User: The target is an AraC-type DNA-binding domain-containing protein from Gammaproteobacteria: MTRAIAIAAREPRELIENRVSFAGPNSELSVYDTYLPAQRVGLSADELLYCGMISGRKILHGRDDYTAEFLPQESFVMAPGETISIDFPDAELDRPTSCLTVEISRTRVDSICSHMNKVAPLHKDFEEWRYRTETLIHTPHTQATQALLERMIATFSENGPDRDILIDLGVSELVVRMLRQQTRAFLLGACERQPDINGLAAALSHIQKHITQPLDIDQLCKIACMSRSRFFTEFKSHFGCTPAEFQQQLRLQRAGERLRQGESVTRVCFDLGYRNLSHFSRRFQRQYGRSPSQYQKQLTFT

The starting design is a 69-residue minibinder: SGRLEKDLAMFKKQIDAVFNDDEKIILQLFFETYKKAARDYDKKGQYDQLKDFKEKWIQLMRDVAAGFQ

This is the structural model for those sequences.
């Protein structure tokens, strides 16, 4: 098994939130290691701050009384000006609690949003693409995001002639993946509150209510009052994938949540409509980079 | 430079054929930067750098779009 993020051995200058930083064009990547248990350690963000959990366990104490564990292969995003405090209950000298951060300029986010509004416009009944600071992002990230973070660490730490270009590309990719994930959550919530606001919302509500059943595309098109071609186009603009891919992603997301709660792999698989453990495991691994059982164990081990 | 322009046209075609919309959007954003940088290397006769940059670009496309070749 290849380590997801390779961190070069180094002598720490601090035992709590030891920071190694790499500057990039209008961006900064930092890796933090904590070697001793600690409580209520402050973290403040001047810019939008993407936080990717690498190993160990944090307890986040955020705004609006948000309190949650922050675990490996999870993402958390801090809004500009936000302050949180962090507990490190499991930190040890030979098993530090580690995370990475990427500082992202407002200008970069706005530029990407502008591009998304041109090439993947949302239905007029929804707000256009923007980063929604009012919407909390704390969620398990996919293997695509994990692989991106590994590439970004390598690129930020290099001194090659293409470094700045590759950093710029990596940060732009991270913003697109962040925006897609936040907007997906926003749209799902909006459609749940107002399933009759438009045809796409009605179709999404139907998919969510019948998550365990095979999709009937003709039925969804009737519900949406759209041709098949229009339905696929609208769906792709909003979610970046087909309705079938969306259902699979949603099933796997719910599977991950239930596995984190301690439910057995077998029960989760069949409850979500899979008929074959091998098929479920393969799809789960494609999305999260680990088998369901490995994913569940990872929550308590490296 | 004829070889470079054939390569760029091929990459554009491959990007446009990417099915996943997020992957396509990401690669479209990157391609404009890649074209400019690659053409600059070619114009300056920096062919070793151009070759190395092309290899990094191909790997980046594979990293972004799982099925990309």
């Amino acid at each position: 098994m290849t380590r997801a993020i390779a961190i070069a051995a180094r002598e720490p200058r601090e035992l709590i939130e030891n920071r190694v930083s790499f500057a990039g064009p209008n961006s900064e990547l930092s890796v933090y290691d904590t070697y001793l248990p600690a409580q209520r350690v402050g973290l403040s963000a001047d810019e939008l701050l993407y936080c990717g959990m690498i190993s160990g366990r944090k307890i986040l104490h955020g705004r609006d009384d948000y309190t949650a564990e922050f675990l490996p292969q999870e993402s958390f995003v801090m809004a500009p000006g936000e302050t949180i405090s962090i507990d490190f209950p499991d930190a040890e000298l030979d098993r530090p609690t580690s995370c990475l951060t990427v500082e992202i300029s407002r200008t970069r986010v706005d530029s990407i949003c502008s591009h998304m509004n041109k090439v993947a416009p949302l239905h007029k009944d929804f707000e256009e693409w923007r980063y929604r600071t009012e919407t909390l992002i704390h969620t398990p990230h996919t293997q695509a995001t994990q692989a991106l973070l590994e590439r970004m660490i390598a690129t930020f730490s290099e001194n090659g002639p293409d470094r700045d270009i590759l950093i710029d590309l990596g940060v732009s990719e991270l913003v697109v993946r962040m925006l897609r994930q936040q907007t997906r959550a926003f749209l799902l919530g909006a459609c749940e509150r107002q399933p009759d606001i438009n045809g796409l919302a009605a179709a999404l509500s139907h998919i969510q209510k019948h998550i365990t059943q095979p999709l009937d595309i003709d039925q969804l098109c009737k519900i949406a009052c759209m041709s098949r071609s229009r339905f696929f186009t609208e769906f792709k603009s909003h979610f970046g994938c087909t309705p079938a891919e969306f259902q699979q992603q949603l099933r796997l997301q719910r599977a991950g949540e239930r596995l984190r709660q301690g439910e057995s792999v077998t029960r989760v698989c069949f409850d979500l409509g899979y008929r074959n453990l091998s098929h479920f495991s393969r799809r789960f691994q494609r999305q999260y980079g680990r088998s369901p059982s490995q994913y569940q164990k990872q929550l308590t081990f490296t | 430079s004829g070889r470079l322009e054939k390569d760029l046209a091929m990459f554009k075609k491959q990007i446009d054929a990417v099915f996943n919309d997020d992957e396509k959007i990401i690669l479209q954003l990157f391609f404009e930067t890649y074209k400019k940088a690659a053409r600059d290397y070619d114009k300056k006769g920096q062919y070793d750098q151009l070759k190395d940059f092309k290899e990094k670009w191909i790997q980046l496309m594979r990293d972004v779009a799982a099925g990309f070749q």

Where does it sit?

Expert: Its second and third helices lie against a mostly helical site. Binder Ile25, Ile26, Leu29 and Phe30 cover a patch that includes target His115, Met116, Leu169 and Val176. Binder Asp22, Lys56 and Asp63 form salt bridges with target Arg180, Asp162 and Arg151, respectively. Every structure and binding outcome here is predicted, and none is measured.

User: Is the binder worse after Ile26 to Trp than the incumbent, the best design so far?

Expert: Yes, it is predicted to bind far worse. Binder Ile26, in helix 2, fits against target Glu173, Val176 and Arg177. The candidate has no reliable placement, so its contacts are unknown, but the indole ring may be too bulky for that space.

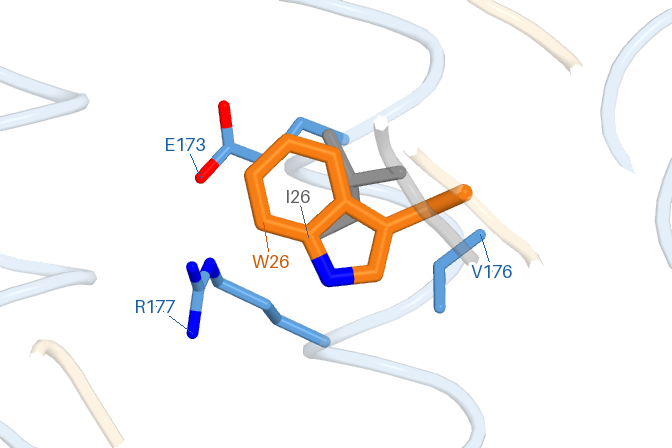
Ile26 to Trp is shown by target Glu173, Val176 and Arg177, with the old side chain gray, the new one orange and target residues blue. Each close-up shows one of several predicted models, with close polar atoms joined by dashes; the text counts only contacts that most of the models share.

User: I'm worried Lys24 to Arg with Tyr41 to Ile might wreck binding. Should I be?

Expert: Yes, binding is predicted to worsen sharply. Binder Lys24 sits near the like charge of target Lys236, and arginine keeps that charge. Binder Tyr41 hydrogen-bonds to target Asp162, which an isoleucine side chain cannot do. That loss is a plausible cause, but the candidate's position is uncertain and neither edit is isolated.

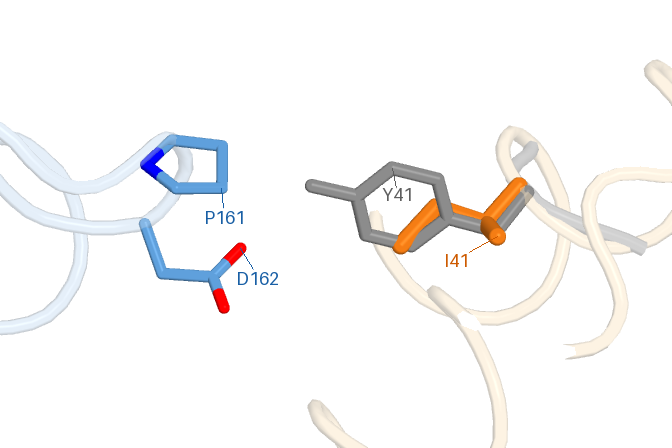
Tyr41 to Ile is overlaid on the earlier design's pose, near target Pro161 and Asp162.

User: How does Leu29 to Val with Tyr41 to Trp fare against the incumbent?

Expert: It fares far worse in the prediction. Binder Leu29 rests on target His115. Valine is shorter and less suited to a helix, while tryptophan lacks the hydroxyl that binder Tyr41 offers target Asp162. Either could matter, and there is no trustworthy model of the complex to separate them.

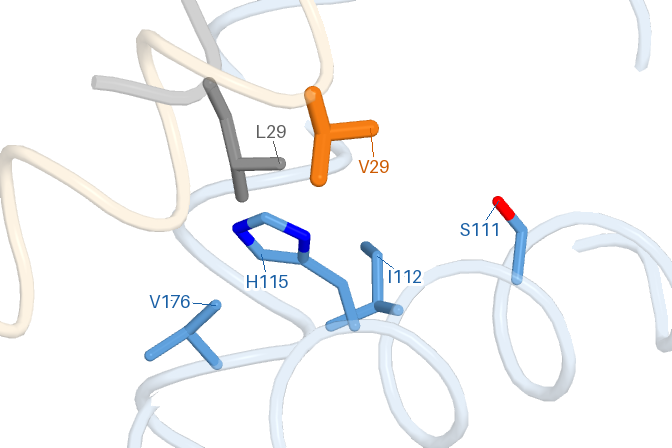
Leu29 to Val appears with target Ile112, His115 and Val176.

User: Does Leu29 to Gln alone make a worse binder than the incumbent?

Expert: Yes, predicted binding is much weaker. Where binder Leu29 meets target His115, glutamine brings a polar amide, and the candidate finds no convincing fit. This suggests the position needs a nonpolar side chain.

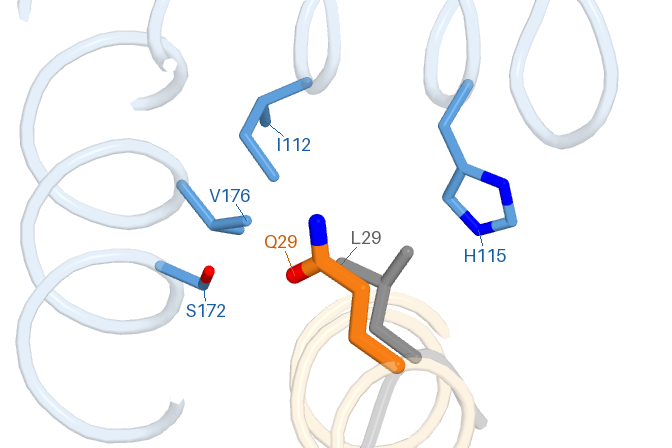
Leu29 to Gln is laid onto the earlier pose, among target Ile112, His115, Ser172 and Val176.

User: Should I worry about Phe30 to Val together with Ala37 to Gly?

Expert: Yes, binding is expected to suffer badly. Binder Phe30 lies on target Leu169 and Glu173, while binder Ala37 only grazes target Ile165. The new contacts cannot be read with confidence. Valine offers less surface and glycine tends to loosen helices, so either edit, or both, may be responsible.

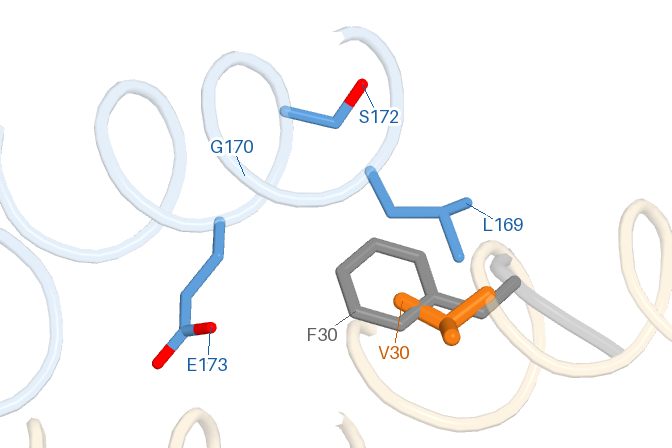
Phe30 to Val is superimposed on the earlier pose, beside target Leu169, Ser172 and Glu173.

User: How does Asp21 to Pro compare with the incumbent?

Expert: It is predicted to fare far better, and becomes the incumbent. Binder Asp21 touches target Lys236 and Gly240, whereas proline touches Lys236 and Ser237. Elsewhere, binder Gln28 gains a hydrogen bond to target His115, and binder Phe68 meets target Arg177. Proline often suits the start of a helix, and may steady helix 2 in a way that favors these contacts.

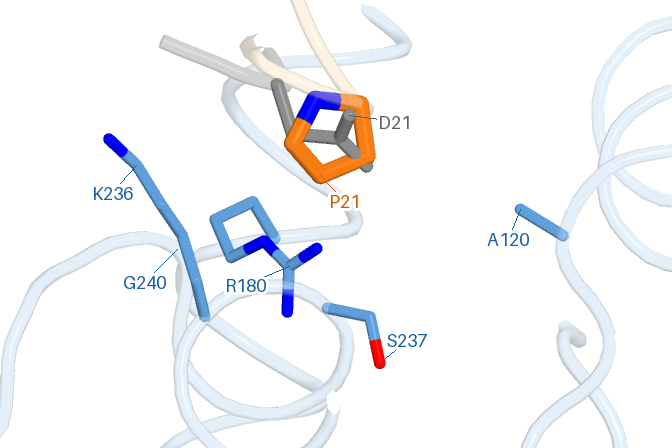
Asp21 to Pro is shown with target Lys236, Ser237 and Gly240.

User: With Pro21 carried forward, is the binder worse after Ile26 to Thr?

Expert: Yes, it is computed to bind far worse. Binder Ile26 contacts target Glu173 and Val176, while the candidate cannot be placed reliably. Threonine keeps the branched shape but is smaller and more polar, so it probably covers that surface poorly.

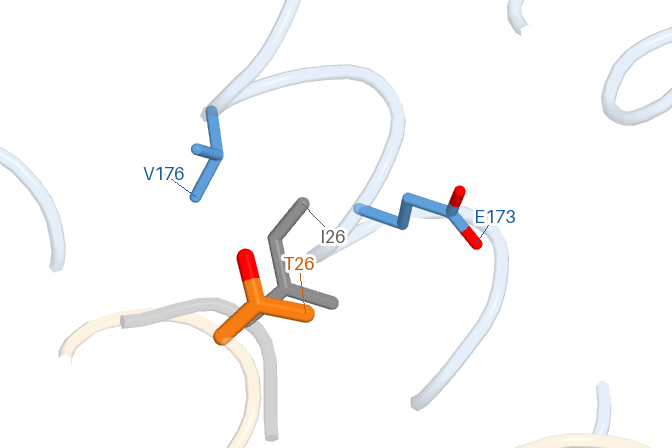
Ile26 to Thr appears beside target Glu173 and Val176.

User: Could Ile25 to Arg wreck binding?

Expert: Yes, a large loss is predicted. Binder Ile25 nestles against target Met116 and Val119. No dependable arrangement emerges with arginine, but pressing a long, charged side chain onto those hydrophobic residues is likely to be costly.

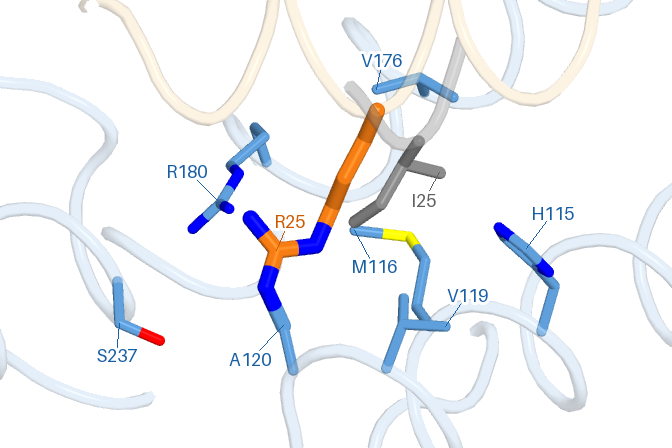
Ile25 to Arg is shown among target Met116, Val119, Val176 and Arg180.

User: Briefly, how does Phe30 to Asn fare against the incumbent?

Expert: It fares far better in the prediction, so Asn30 joins Pro21 in the incumbent. Binder Phe30 leans on target Leu169 and Glu173. Asparagine gives up the Glu173 contact, still touches Leu169, and hydrogen-bonds to that residue's backbone. A small amide with a well-placed partner seems to suit this spot better than a large ring.

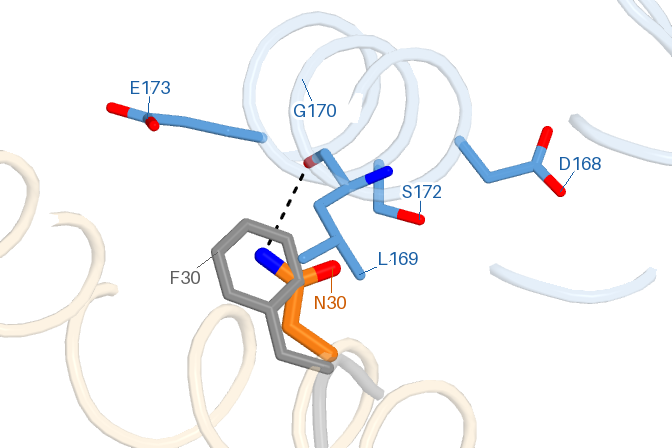
Phe30 to Asn appears with target Leu169, Gly170, Ser172 and Glu173.

User: Is the binder worse after Thr33 to Ile?

Expert: No, it is predicted to bind about the same, and the incumbent stays. Binder Thr33, in helix 2, touches target Leu169. Isoleucine reaches target Asp168 as well, and binder Asn30 gains a hydrogen bond to target Ser172. The contacts do not explain why these additions bring no clear benefit.

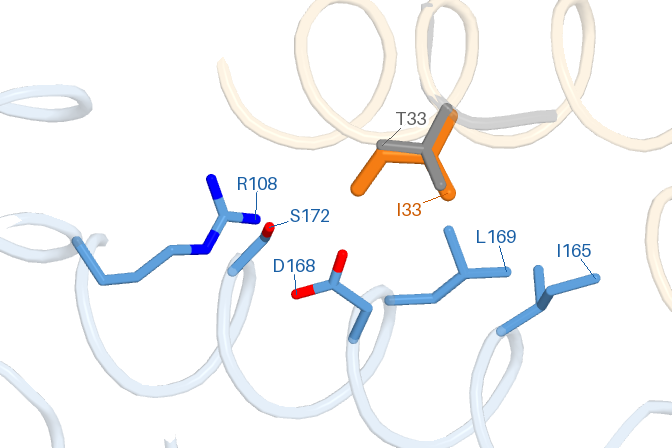
Thr33 to Ile is shown near target Asp168, Leu169 and Ser172.

User: I'm worried Phe53 to Leu might hurt binding. Should I be?

Expert: No, it seems to leave predicted binding alone. At this position in the binder's third helix, both side chains contact target Asp162 and Ile165, so the aromatic ring appears dispensable. The incumbent is unchanged.

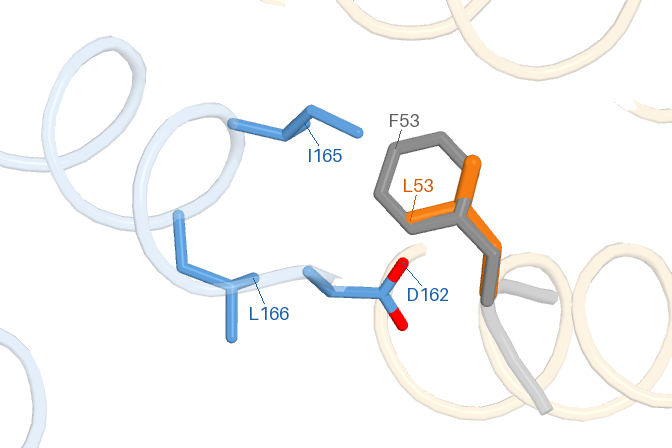
Phe53 to Leu appears beside target Asp162, Ile165 and Leu166.

User: How does Phe53 to Leu fare when paired with Leu60 to Asn?

Expert: It is predicted to fare better, and both edits enter the incumbent. Binder Leu53 keeps the contacts with target Asp162 and Ile165, and binder Asn60 touches target Leu169 as leucine does. Binder Leu29 now also meets target Ser172. Since the edit at 53 is neutral alone, the gain points to Asn60, by itself or with Leu53. A polar residue there may let the helices settle differently, though its own contacts show no cause.

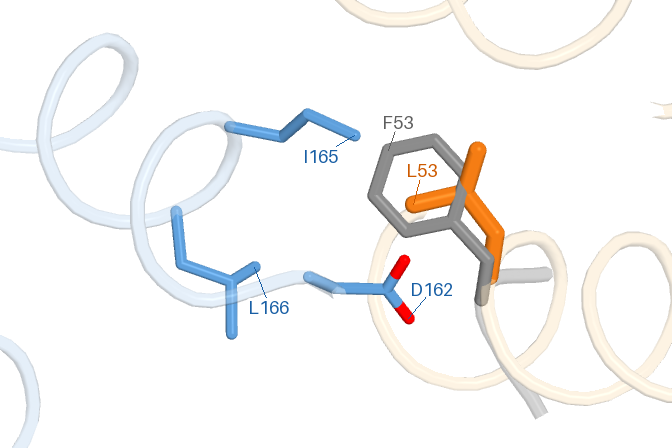
Phe53 to Leu, from the paired edits, is shown with target Asp162, Ile165 and Leu166.

User: Does Ile26 to Lys leave the binder worse than this incumbent?

Expert: Yes, modelled binding is far worse. Binder Ile26 still lies against target Glu173 and Val176. Lysine could in principle pair with that glutamate, but no credible complex is predicted. With tryptophan and threonine also losing, the position appears to need both moderate size and hydrophobicity.

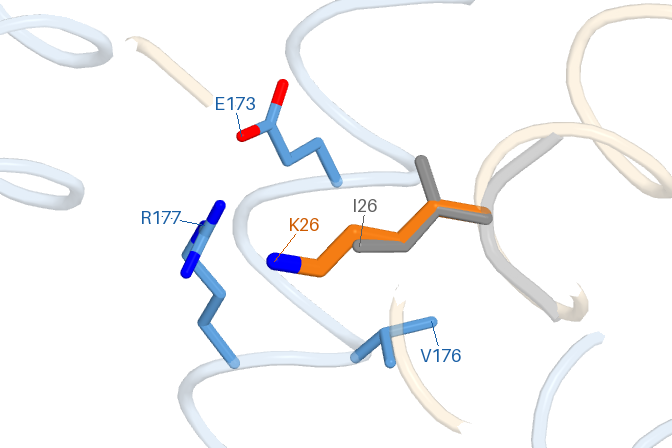
Ile26 to Lys is overlaid on the earlier pose, by target Glu173, Val176 and Arg177.

User: Is Asp52 to Lys a reason to worry?

Expert: No, binding is expected to stay about level, and the incumbent keeps Asp52. Neither side chain at this helix 3 position makes lasting contact with the target, which probably explains why reversing the charge matters so little.

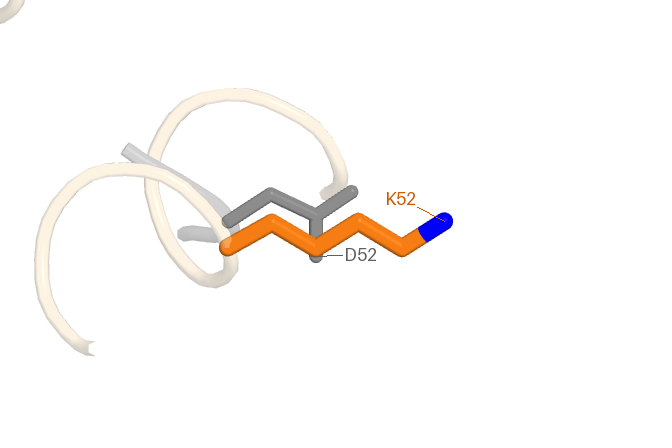
Asp52 to Lys is shown with no target residue close enough to draw.

User: How does Asn60 to Lys fare compared with the incumbent?

Expert: About equally, by the prediction, so Asn60 stays. Both side chains touch target Leu169. Lysine adds a salt bridge to target Glu173, but also approaches the positive charge of target Arg151, and binder Leu29 loses its contact with target Ser172. These effects may cancel.

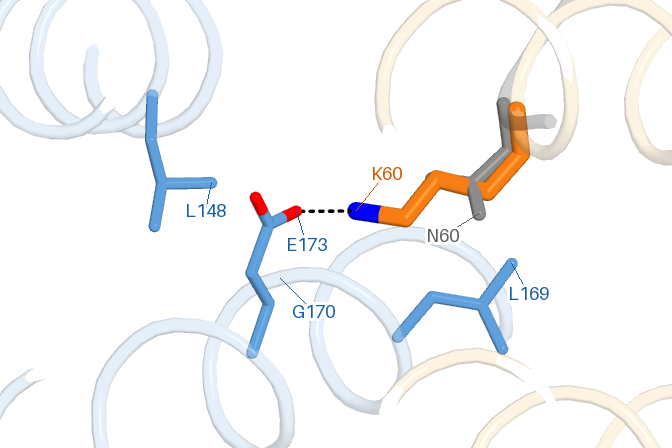
Asn60 to Lys appears with target Leu148, Leu169 and Glu173.

User: Which design comes out best overall?

Expert: The one carrying Asp21 to Pro, Phe30 to Asn, Phe53 to Leu and Leu60 to Asn. It has a confidently modelled interface and is predicted to bind far better than the start. Its sequence is: SGRLEKDLAMFKKQIDAVFNPDEKIILQLNFETYKKAARDYDKKGQYDQLKDLKEKWIQNMRDVAAGFQ

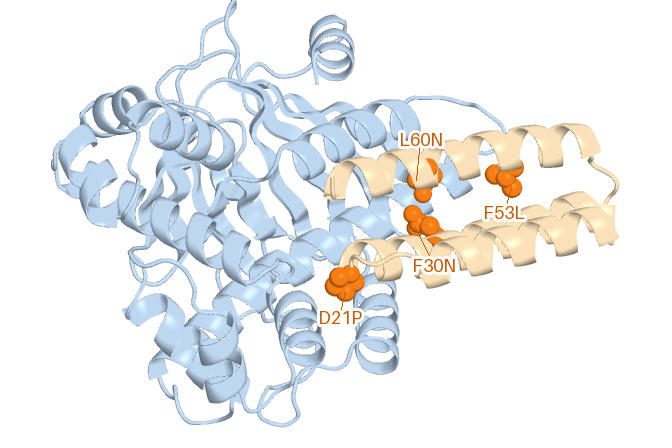
The whole final complex shows the target in pale blue and the binder in pale orange, with side chains that differ from the start as orange spheres.

User: What does this target want from a binder?

Expert: The predictions favor medium-sized hydrophobic side chains on helix 2: binder Ile25 on target Met116 and Val176, Ile26 on target Glu173 and Val176, and Leu29 on target Ile112, His115 and Ser172. They also favor proline at binder position 21 and an asparagine at 30 that hydrogen-bonds to the backbone of target Leu169.

Around that core, binder Gln28 and Thr33 hydrogen-bond to target His115 and Asp168, binder Tyr41 and Lys56 engage target Asp162, and binder Asp22 and Asp63 pair with target Arg180 and Arg151. None of these is shown to be essential on its own. The binder has some latitude: threonine or isoleucine at 33, either charge at 52, leucine or phenylalanine at 53, and asparagine or lysine at 60.

The predictions argue against arginine at binder position 25, bulky, polar or charged replacements at 26, and glutamine at 29. Arginine at 24, valine at 29 or 30, glycine at 37 and replacing Tyr41 also call for caution, although each appears only in a losing pair.